Redesigning a minibinder against a DUF2383 domain-containing protein

The target, a DUF2383 domain-containing protein from Gammaproteobacteria: MKTRQAADNPMRFEQVKEVLEHVIDYHRELAAEYRKLAKQAHDGRVRMLLIYLADHEDRMRTGLERYQSGDHRSVLNTWMQNAPDLGHPKILEELKGCLCCTSVEEVLELAEKIHDTLTDMYRTLASHAAIADERLLFESLADRQLAENRRLSRDAARLDMY

The starting binder, 93 residues long: DMLDFLEELYEEDEDNDDDLMFVYIIELMKRIAEEKDPKKKEELKKKFKEVAPKWIKSNGPELFLMAVIKFPPKDFDDEEVVDLVLEVYFENQ

Predicted complex (target, then binder):
Amino acid sequence: MKTRQAADNPMRFEQVKEVLEHVIDYHRELAAEYRKLAKQAHDGRVRMLLIYLADHEDRMRTGLERYQSGDHRSVLNTWMQNAPDLGHPKILEELKGCLCCTSVEEVLELAEKIHDTLTDMYRTLASHAAIADERLLFESLADRQLAENRRLSRDAARLDMY
Amino acid sequence: DMLDFLEELYEEDEDNDDDLMFVYIIELMKRIAEEKDPKKKEELKKKFKEVAPKWIKSNGPELFLMAVIKFPPKDFDDEEVVDLVLEVYFENQ
């Protein structure tokens, strides 16, 4: 049943701008799904936490959109050889498919998994960069995503001190 | 009365202690949820909208929301209070 590595796709070429469009869509869809769950939540704390998480995803999305609309055409038009097939459906499917988020703890565990996956995604994109400015872009996005993840963890940890 | 005490401390202290201010915020949330007189409820909401932004300025809106999630007042199921907290969160980004 375990296959040899799924037959390698033909060499894939995408421009950085196309990769960013996919990533923007993922942050948008995560935020939308968090808000959908918040409307269904019966626990006010769960509802507030889901809105908080949606807001975090929107801030990541907004930063990407600003970069895309800025004067970065040389980087945005760069072609990525062997662009990774981003496993975006798995992240989103976990959020959609499992969605009886009934406690603060369950929501935090799911959010941590999603945040780690997004950070790893940005690091993978950086490792496939063709030029230094492209690598710097994805490294900056990975660092920003990690900083946002750490802020969530730090705020939760501060509150657990008493 | 605990709310009157906290309000007096808040009104008298130019450099409010963040921990004391948070306790006042939580007591306001509790009293808003319990209050049945619409006029008194709106006065309490007005005070909440004065105090909570000051705490947020010092600590950030993200920590504010997480702190309310972790340390809610007793019987925190009131939709009106939840909506008030979210309103203040978004208005003070």

The site is mostly helical. The target's Met48, Leu49, Ile51, Tyr52, Val104, Leu152 and Leu159 offer a largely nonpolar surface, accompanied by its charged Arg45, Arg47, Asp55, Arg59 and Asp155. The binder meets this surface with helices 4 and 5 and their adjoining loops.

All structures and outcomes here are model predictions, not experimental results. Each trial alters the incumbent, the best design so far. Residues belong to the binder unless identified as the target's.

1. Problem: Is it true that p.Met66Pro + p.Lys70Ala would leave predicted binding unaffected? Solution: No, it would drop sharply. Met66, in helix 4, rests against target Leu152, whereas proline touches target Tyr52. Ala70 gives up the lysine's salt bridge to target Asp160 and only grazes target Leu159. Proline lacks the backbone hydrogen that a helix interior needs, so distortion is a plausible cause, though the two changes are not separated. The starting design remains the incumbent.

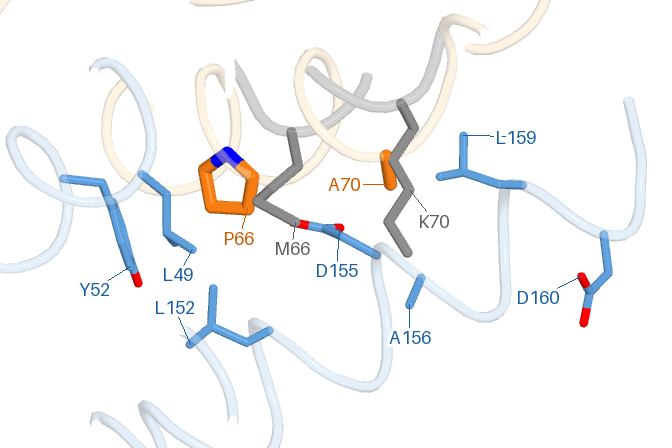
The p.Met66Pro + p.Lys70Ala changes, with old side chains gray, new ones orange, and target residues including Tyr52, Leu152, Leu159 and Asp160 blue. Dashes in these pictures mark polar contacts in a single prediction; the text follows the consensus of the predictions, so the two can differ.

2. Problem: Does p.Val85Glu + p.Leu86Ile strengthen modelled binding? Solution: No, it gets far weaker. In the incumbent, both helix 5 residues cover target Met48, and Leu86 also reaches target Ile51. The variant cannot be placed reliably, so its contacts are unknown. A likely difficulty is the glutamate, whose charge would lose water without finding a partner on this nonpolar patch. Neither change is kept.

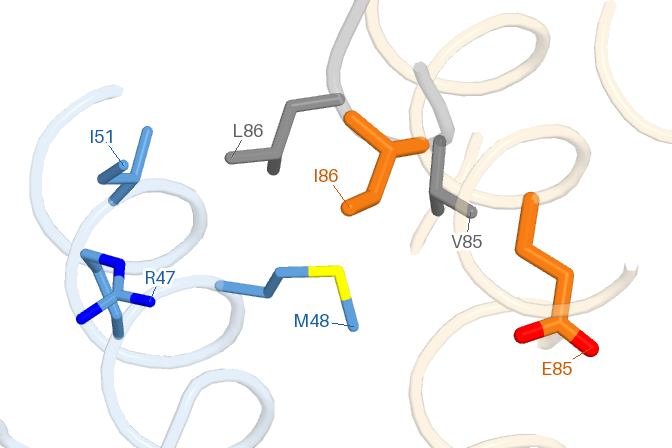
The p.Val85Glu + p.Leu86Ile changes beside target Arg47, Met48 and Ile51.

3. Problem: Is p.Lys70His + p.Phe71His predicted to be a gain-of-affinity pair? Solution: Yes, computed affinity improves. His70 loses the salt bridge to target Asp160 but lies against target Ala156 as well as Leu159. In the following loop, His71 keeps phenylalanine's contact with target Leu159, hydrogen-bonds to that residue's backbone and reaches target Tyr162. Elsewhere, Tyr89 gains a hydrogen bond to target Arg59, while Gln93 loses its bond to target Asp55. A ring that can both pack and hydrogen-bond seems to suit this region. Both histidines enter the incumbent.

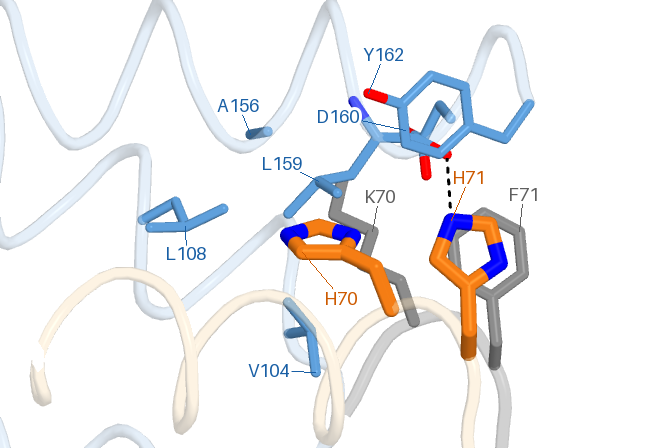
The p.Lys70His + p.Phe71His changes near target Ala156, Leu159, Asp160 and Tyr162.

4. Problem: Is p.Asp83Tyr + p.Leu86Trp harmful or helpful to the modelled complex? Solution: Very harmful. Asp83 on helix 5 forms a salt bridge with target Arg47, while tyrosine finds no lasting partner. Trp86 still meets target Met48 and Ile51, but contacts shift as far away as helix 4, where Glu62 loses its salt bridge to target Arg59. The missing charge and the added bulk may both contribute. The incumbent stands.

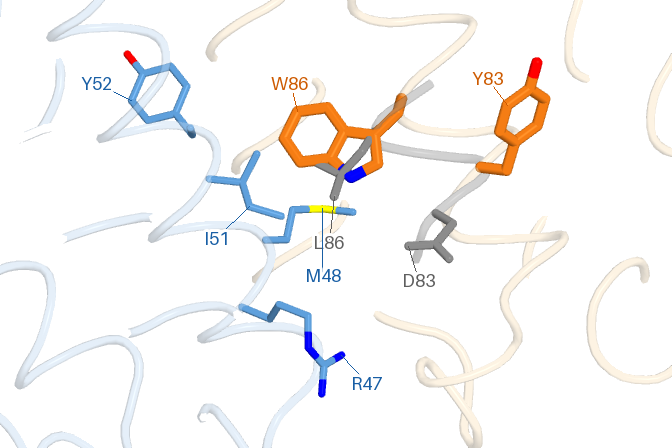
The p.Asp83Tyr + p.Leu86Trp changes with target Arg47, Met48, Ile51 and Tyr52.

5. Problem: Would p.Leu63Gln + p.Val85Ile leave predicted binding unaffected? Solution: Yes, essentially. Leu63 on helix 4 leans on target Asp155, which glutamine merely brushes. Ile85 preserves valine's contact with target Met48, suggesting room for a slightly larger nonpolar group. Phe76 gains contact with target Arg45, while His71 and Tyr89 lose hydrogen bonds to target Leu159 and Arg59, respectively. With no net gain, the pair is set aside.

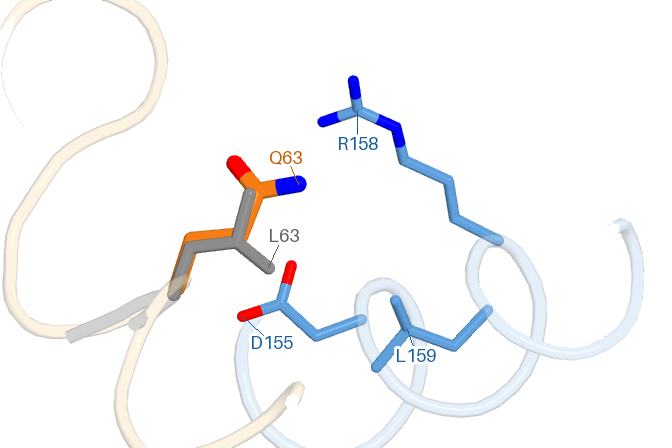
The p.Leu63Gln change beside target Asp155, Arg158 and Leu159.

6. Problem: Is p.Ile69Met + p.Val85Ala expected to strengthen binding? Solution: No, predicted binding is much weaker. Ile69 on helix 4 nestles among target Met48, Leu49 and Val104, and Val85 meets the same methionine from helix 5. No dependable bound arrangement emerges for the variant. Replacing these branched side chains with a flexible one and a short one probably loosens the fit around target Met48. Both changes are dropped.

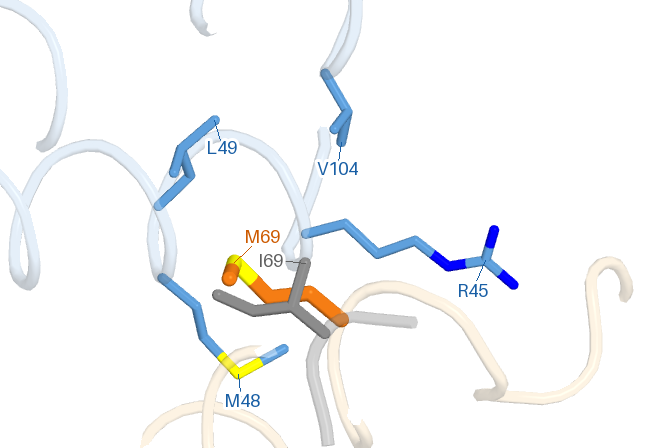
The p.Ile69Met change among target Arg45, Met48, Leu49 and Val104.

7. Problem: Does p.Asp83Ala + p.Gln93Leu bring a gain in computed affinity? Solution: No, it brings a reduction. Alanine cannot maintain the salt bridge to target Arg47. At the binder's C-terminus, residue 93 only skims target Asp55 and Arg59, whether it is glutamine or leucine. That makes the lost charge the likelier cause, although some packing also disappears at Ala67, His70 and Tyr89. The incumbent is retained.

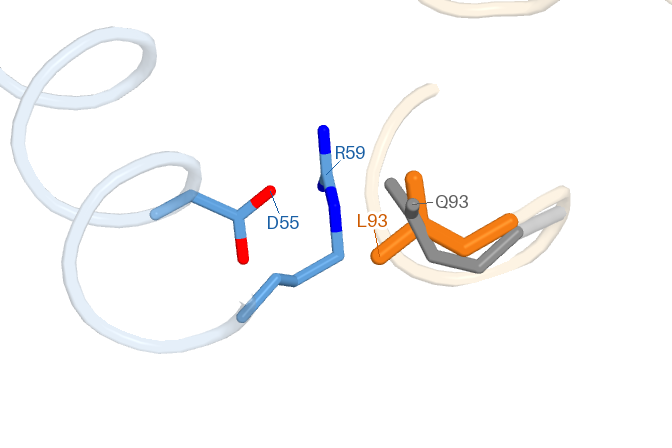
The p.Gln93Leu change near target Asp55 and Arg59.

8. Problem: Is p.Met66Asp + p.Val82Asp predicted to harm or help the complex? Solution: To harm it severely. Met66 ordinarily contacts target Leu152, and Val82 on helix 5 sits against target Gly44 and Met48. The variant's position on the target is too uncertain to read contacts from. Each helix receives a carboxylate where it had nonpolar packing, and burying those charges is presumably costly. Neither is carried forward.

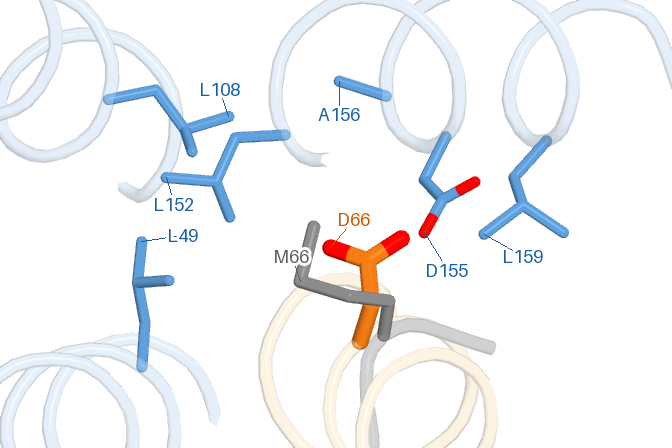
The p.Met66Asp change, overlaid on the earlier design's pose, with target Leu49, Leu152, Asp155 and Leu159.

9. Problem: Is it true that p.Glu79Arg + p.Asp83Ser would leave modelled binding as it is? Solution: No, it would fall. In the incumbent, Glu79 and Asp83 on helix 5 both form salt bridges with target Arg47. Ser83 makes no persistent contact, and Arg79 touches the target arginine, bringing like charges together. This part of the target appears to prefer acidic partners. The incumbent keeps both acids.

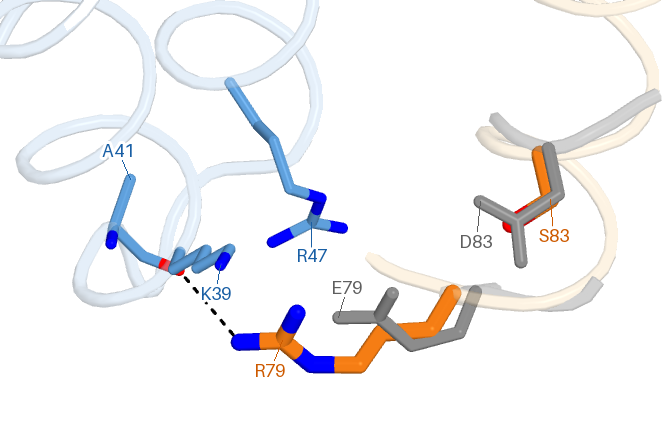
The p.Glu79Arg + p.Asp83Ser changes with target Lys39, Ala41 and Arg47.

10. Problem: Does p.Leu63Phe + p.His70Pro strengthen predicted binding? Solution: No, it stays about the same. Residue 63 moves its contact from target Asp155 to Arg158, and Pro70 holds target Leu159 but releases Ala156. His71 loses its hydrogen bond, while Lys74 and Asp75 pick up target Arg45 and Asp43, respectively. Proline may be tolerable at the very end of helix 4, or the changes may offset each other. The incumbent stays.

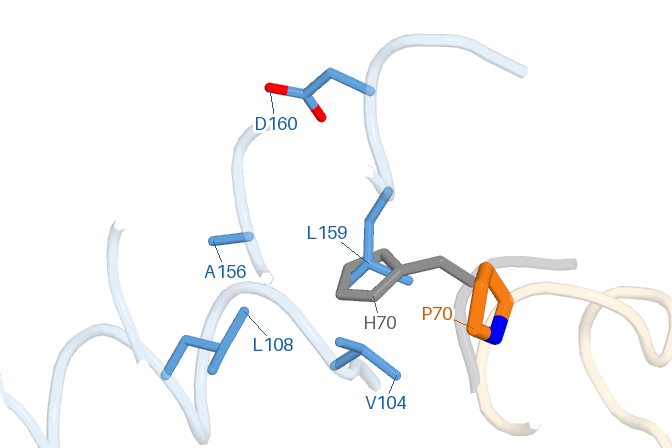
The p.His70Pro change near target Ala156, Leu159 and Asp160.

11. Problem: Is p.Ile69Val + p.Gln93Tyr a gain-of-affinity pair in the prediction? Solution: No, computed affinity is about unchanged. Valine, branched like isoleucine, retains target Met48, Leu49 and Val104, and a backbone hydrogen bond to target Arg45 appears. Tyr93 packs against and hydrogen-bonds to target Arg59, which glutamine hardly reaches, but Glu62 loses its salt bridge to that arginine. Gains and losses seem to balance, and the pair is not adopted.

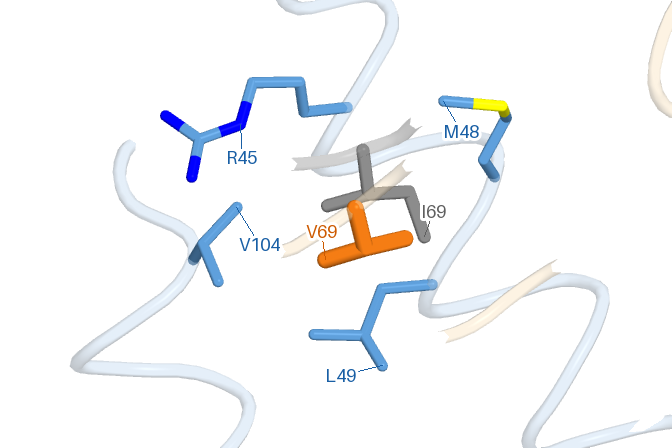
The p.Ile69Val change among target Arg45, Met48, Leu49 and Val104.

12. Problem: Is p.Tyr89Lys + p.Gln93Arg harmful or helpful to the predicted complex? Solution: Strongly harmful. Tyr89 on helix 5 lies against target Tyr52 and Asp55 and hydrogen-bonds to target Asp55 and Arg59, while Gln93 is marginal. The variant has no trustworthy docked position. Positive side chains might look suited to target Asp55, but they sacrifice the aromatic ring and may be repelled by target Arg59. The incumbent holds.

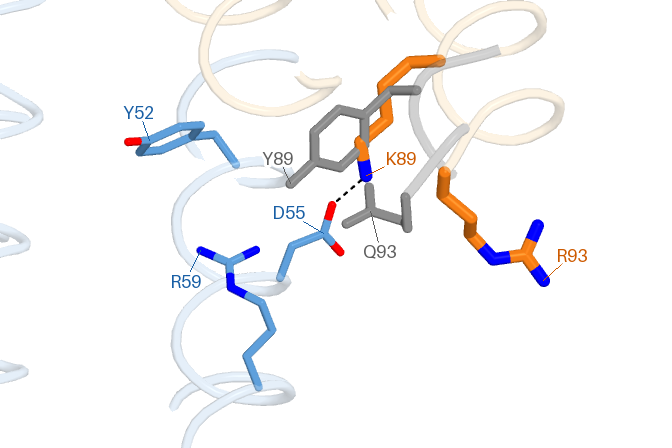
The p.Tyr89Lys + p.Gln93Arg changes beside target Tyr52, Asp55 and Arg59.

13. Problem: Would p.Leu63Phe + p.Glu79Asp leave computed binding unaffected? Solution: No, it would rise. Where leucine meets only target Asp155, Phe63 spreads across target Asp155, Arg158 and Leu159. The shorter Asp79 keeps the salt bridge to target Arg47 and adds a backbone hydrogen bond with it. Gln93 regains its bond to target Asp55 as Tyr89 loses its bond to target Arg59. Broader packing and a better-placed acid may both help, but phenylalanine brings no net gain in trial 10 and cannot take sole credit. Both changes join the incumbent.

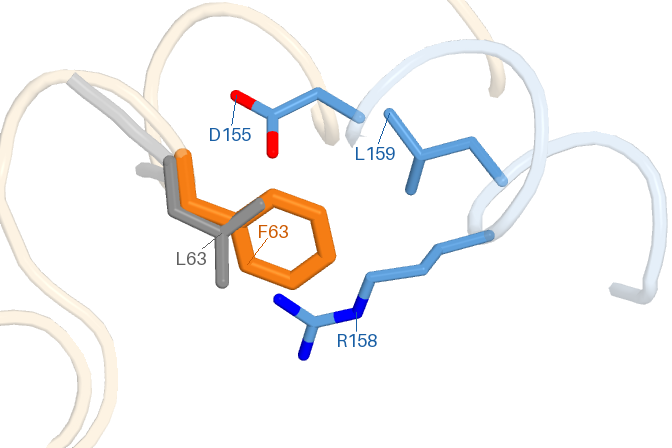
The p.Leu63Phe change with target Asp155, Arg158 and Leu159.

14. Problem: Does p.Phe63Tyr + p.Asp83Ile strengthen modelled binding? Solution: No, it gets weaker. Tyr63 covers target Asp155, Arg158 and Leu159 just as phenylalanine does. Ile83, however, forfeits the salt bridge to target Arg47, and Val82 also loses touch with that arginine. Since the ring's contacts survive, suspicion falls mainly on position 83. The variant is discarded.

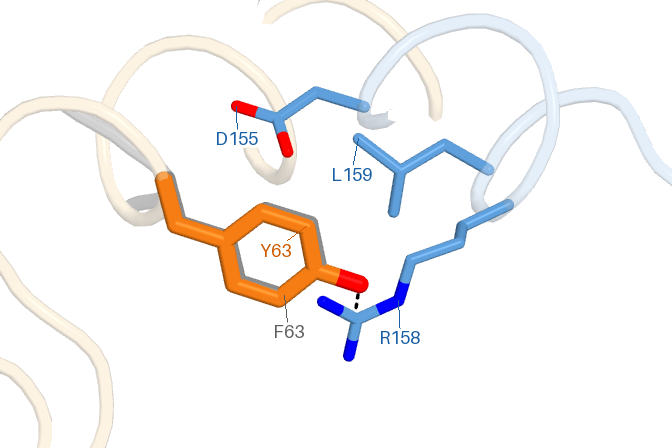
The p.Phe63Tyr change beside target Asp155, Arg158 and Leu159.

15. Problem: Does p.Leu65Ile + p.Asp79Gln give a predicted gain of affinity? Solution: No, modelled affinity hardly moves. Ile65 on helix 4 keeps target Tyr52 but lets go of Met48. Gln79 loses the salt bridge and hydrogen bond to target Arg47, while Phe76 gains contact with target Arg45. The contacts do not fully explain why these losses cost so little, though Asp83 may satisfy the arginine well enough. The incumbent is unchanged.

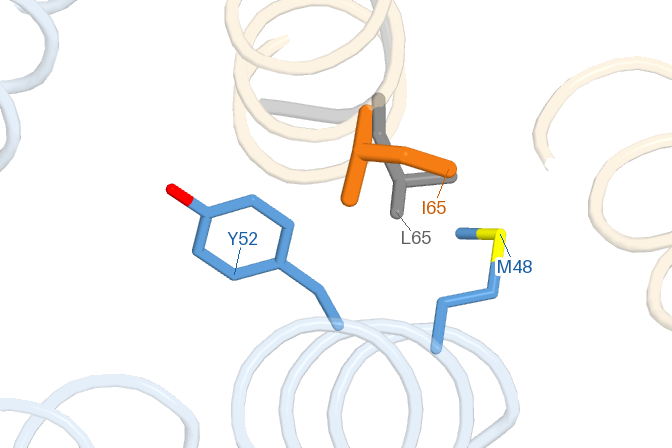
The p.Leu65Ile change near target Met48 and Tyr52.

16. Problem: Is p.Phe76Met + p.Asp83Val expected to harm or help the complex? Solution: To harm it greatly. In the loop between the helices, Met76 settles against target Met48, which phenylalanine scarcely reaches. Val83 has no stable partner in place of target Arg47, Val82 loses that arginine too, and Gln93 loses its hydrogen bond. Removing Asp83 again accompanies a decline, but the contacts leave its size unexplained. Neither change is kept.

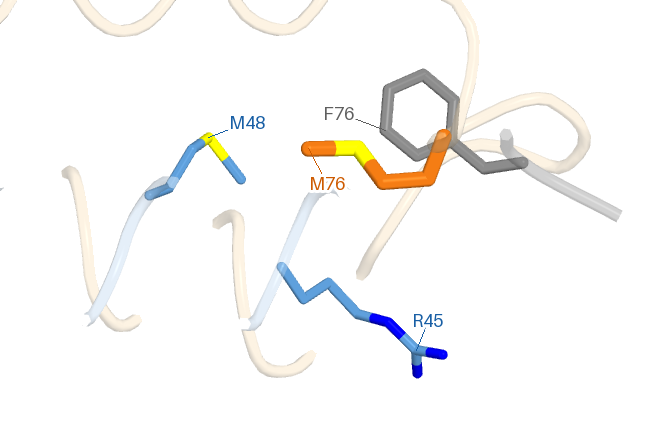
The p.Phe76Met change with target Arg45 and Met48.

17. Problem: Is it true that p.His70Val + p.Tyr89Arg would leave predicted binding unaffected? Solution: No, it would fall steeply. The incumbent sets His70 against target Leu159, while Tyr89 touches target Tyr52 and hydrogen-bonds to target Asp55. How the variant would sit is unresolved. Position 70 accepts quite different side chains in earlier trials, so exchanging tyrosine for a positive charge, as in trial 12, is the likelier cause. The incumbent stands.

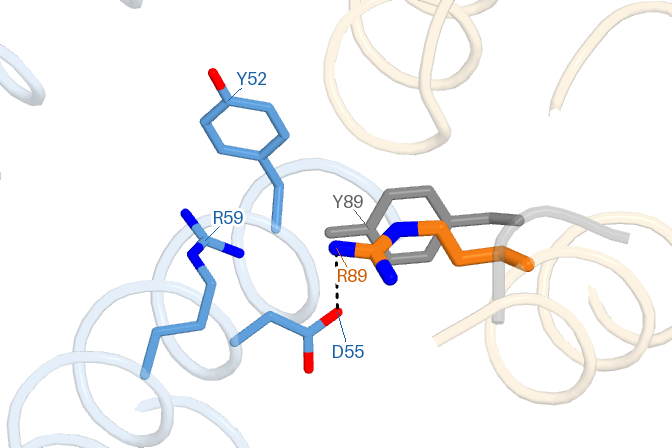
The p.Tyr89Arg change near target Tyr52, Asp55 and Arg59.

18. Problem: Does p.Phe63Ala + p.Val82Ala strengthen computed binding? Solution: No, it weakens. Ala63 trades the ring's broad contact for a faint touch on target Asp155. Ala82 still meets target Gly44 and Met48 but no longer Arg47. His70 also slips off target Leu159, and His71 loses its hydrogen bond there. The smaller side chains probably leave too much surface uncovered, and the incumbent is retained.

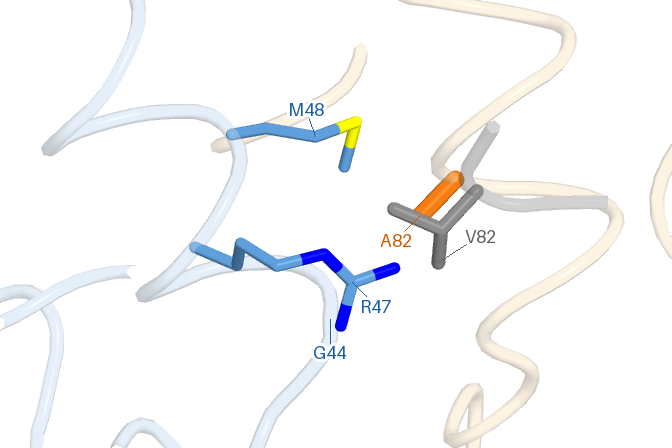
The p.Val82Ala change beside target Gly44, Arg47 and Met48.

The best design overall comes from trial 13. It carries p.Leu63Phe + p.Lys70His + p.Phe71His + p.Glu79Asp, has a confidently modelled interface and is predicted to bind better than the start.

Its sequence: DMLDFLEELYEEDEDNDDDLMFVYIIELMKRIAEEKDPKKKEELKKKFKEVAPKWIKSNGPEFFLMAVIHHPPKDFDDDEVVDLVLEVYFENQ

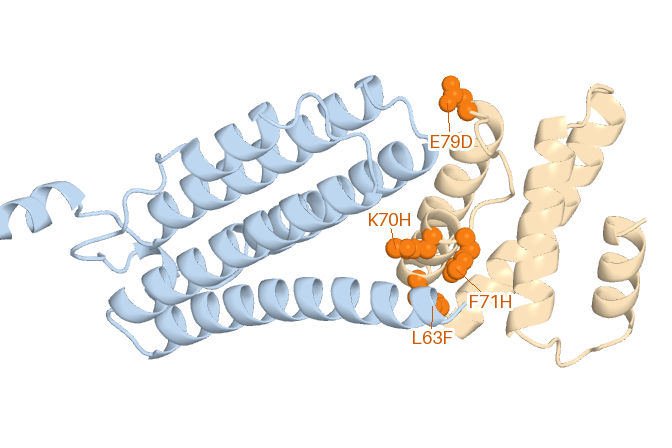
The whole final complex, with the target pale blue, the binder pale orange and side chains that differ from the start as orange spheres.

The predictions favor a binder that surrounds target Met48 with nonpolar side chains, here Leu65, Val68, Ile69, Val82, Val85 and Leu86, with Met66 on neighbouring target Leu49. Conservative exchanges such as isoleucine at 65 or 85 and valine at 69 appear tolerated. Pairs that put an acid at 66, 82 or 85, proline at 66, methionine at 69, tryptophan at 86 or alanine at 82 or 85 fare worse, although paired changes leave individual blame uncertain.

Around target Leu159, the predictions favor rings: phenylalanine at 63 for broad packing, and histidines at 70 and 71, the latter hydrogen-bonding to the target backbone. Positions 63, 70, 79 and 93 nonetheless seem to allow some variety.

Positions 83 and 89 look less forgiving. Every variant lacking Asp83 is predicted to bind worse, and both with a positive charge at 89 far worse. The favored binder therefore keeps aspartate at 83 facing target Arg47, keeps tyrosine at 89 against target Tyr52 and Asp55, and avoids charge in the nonpolar core.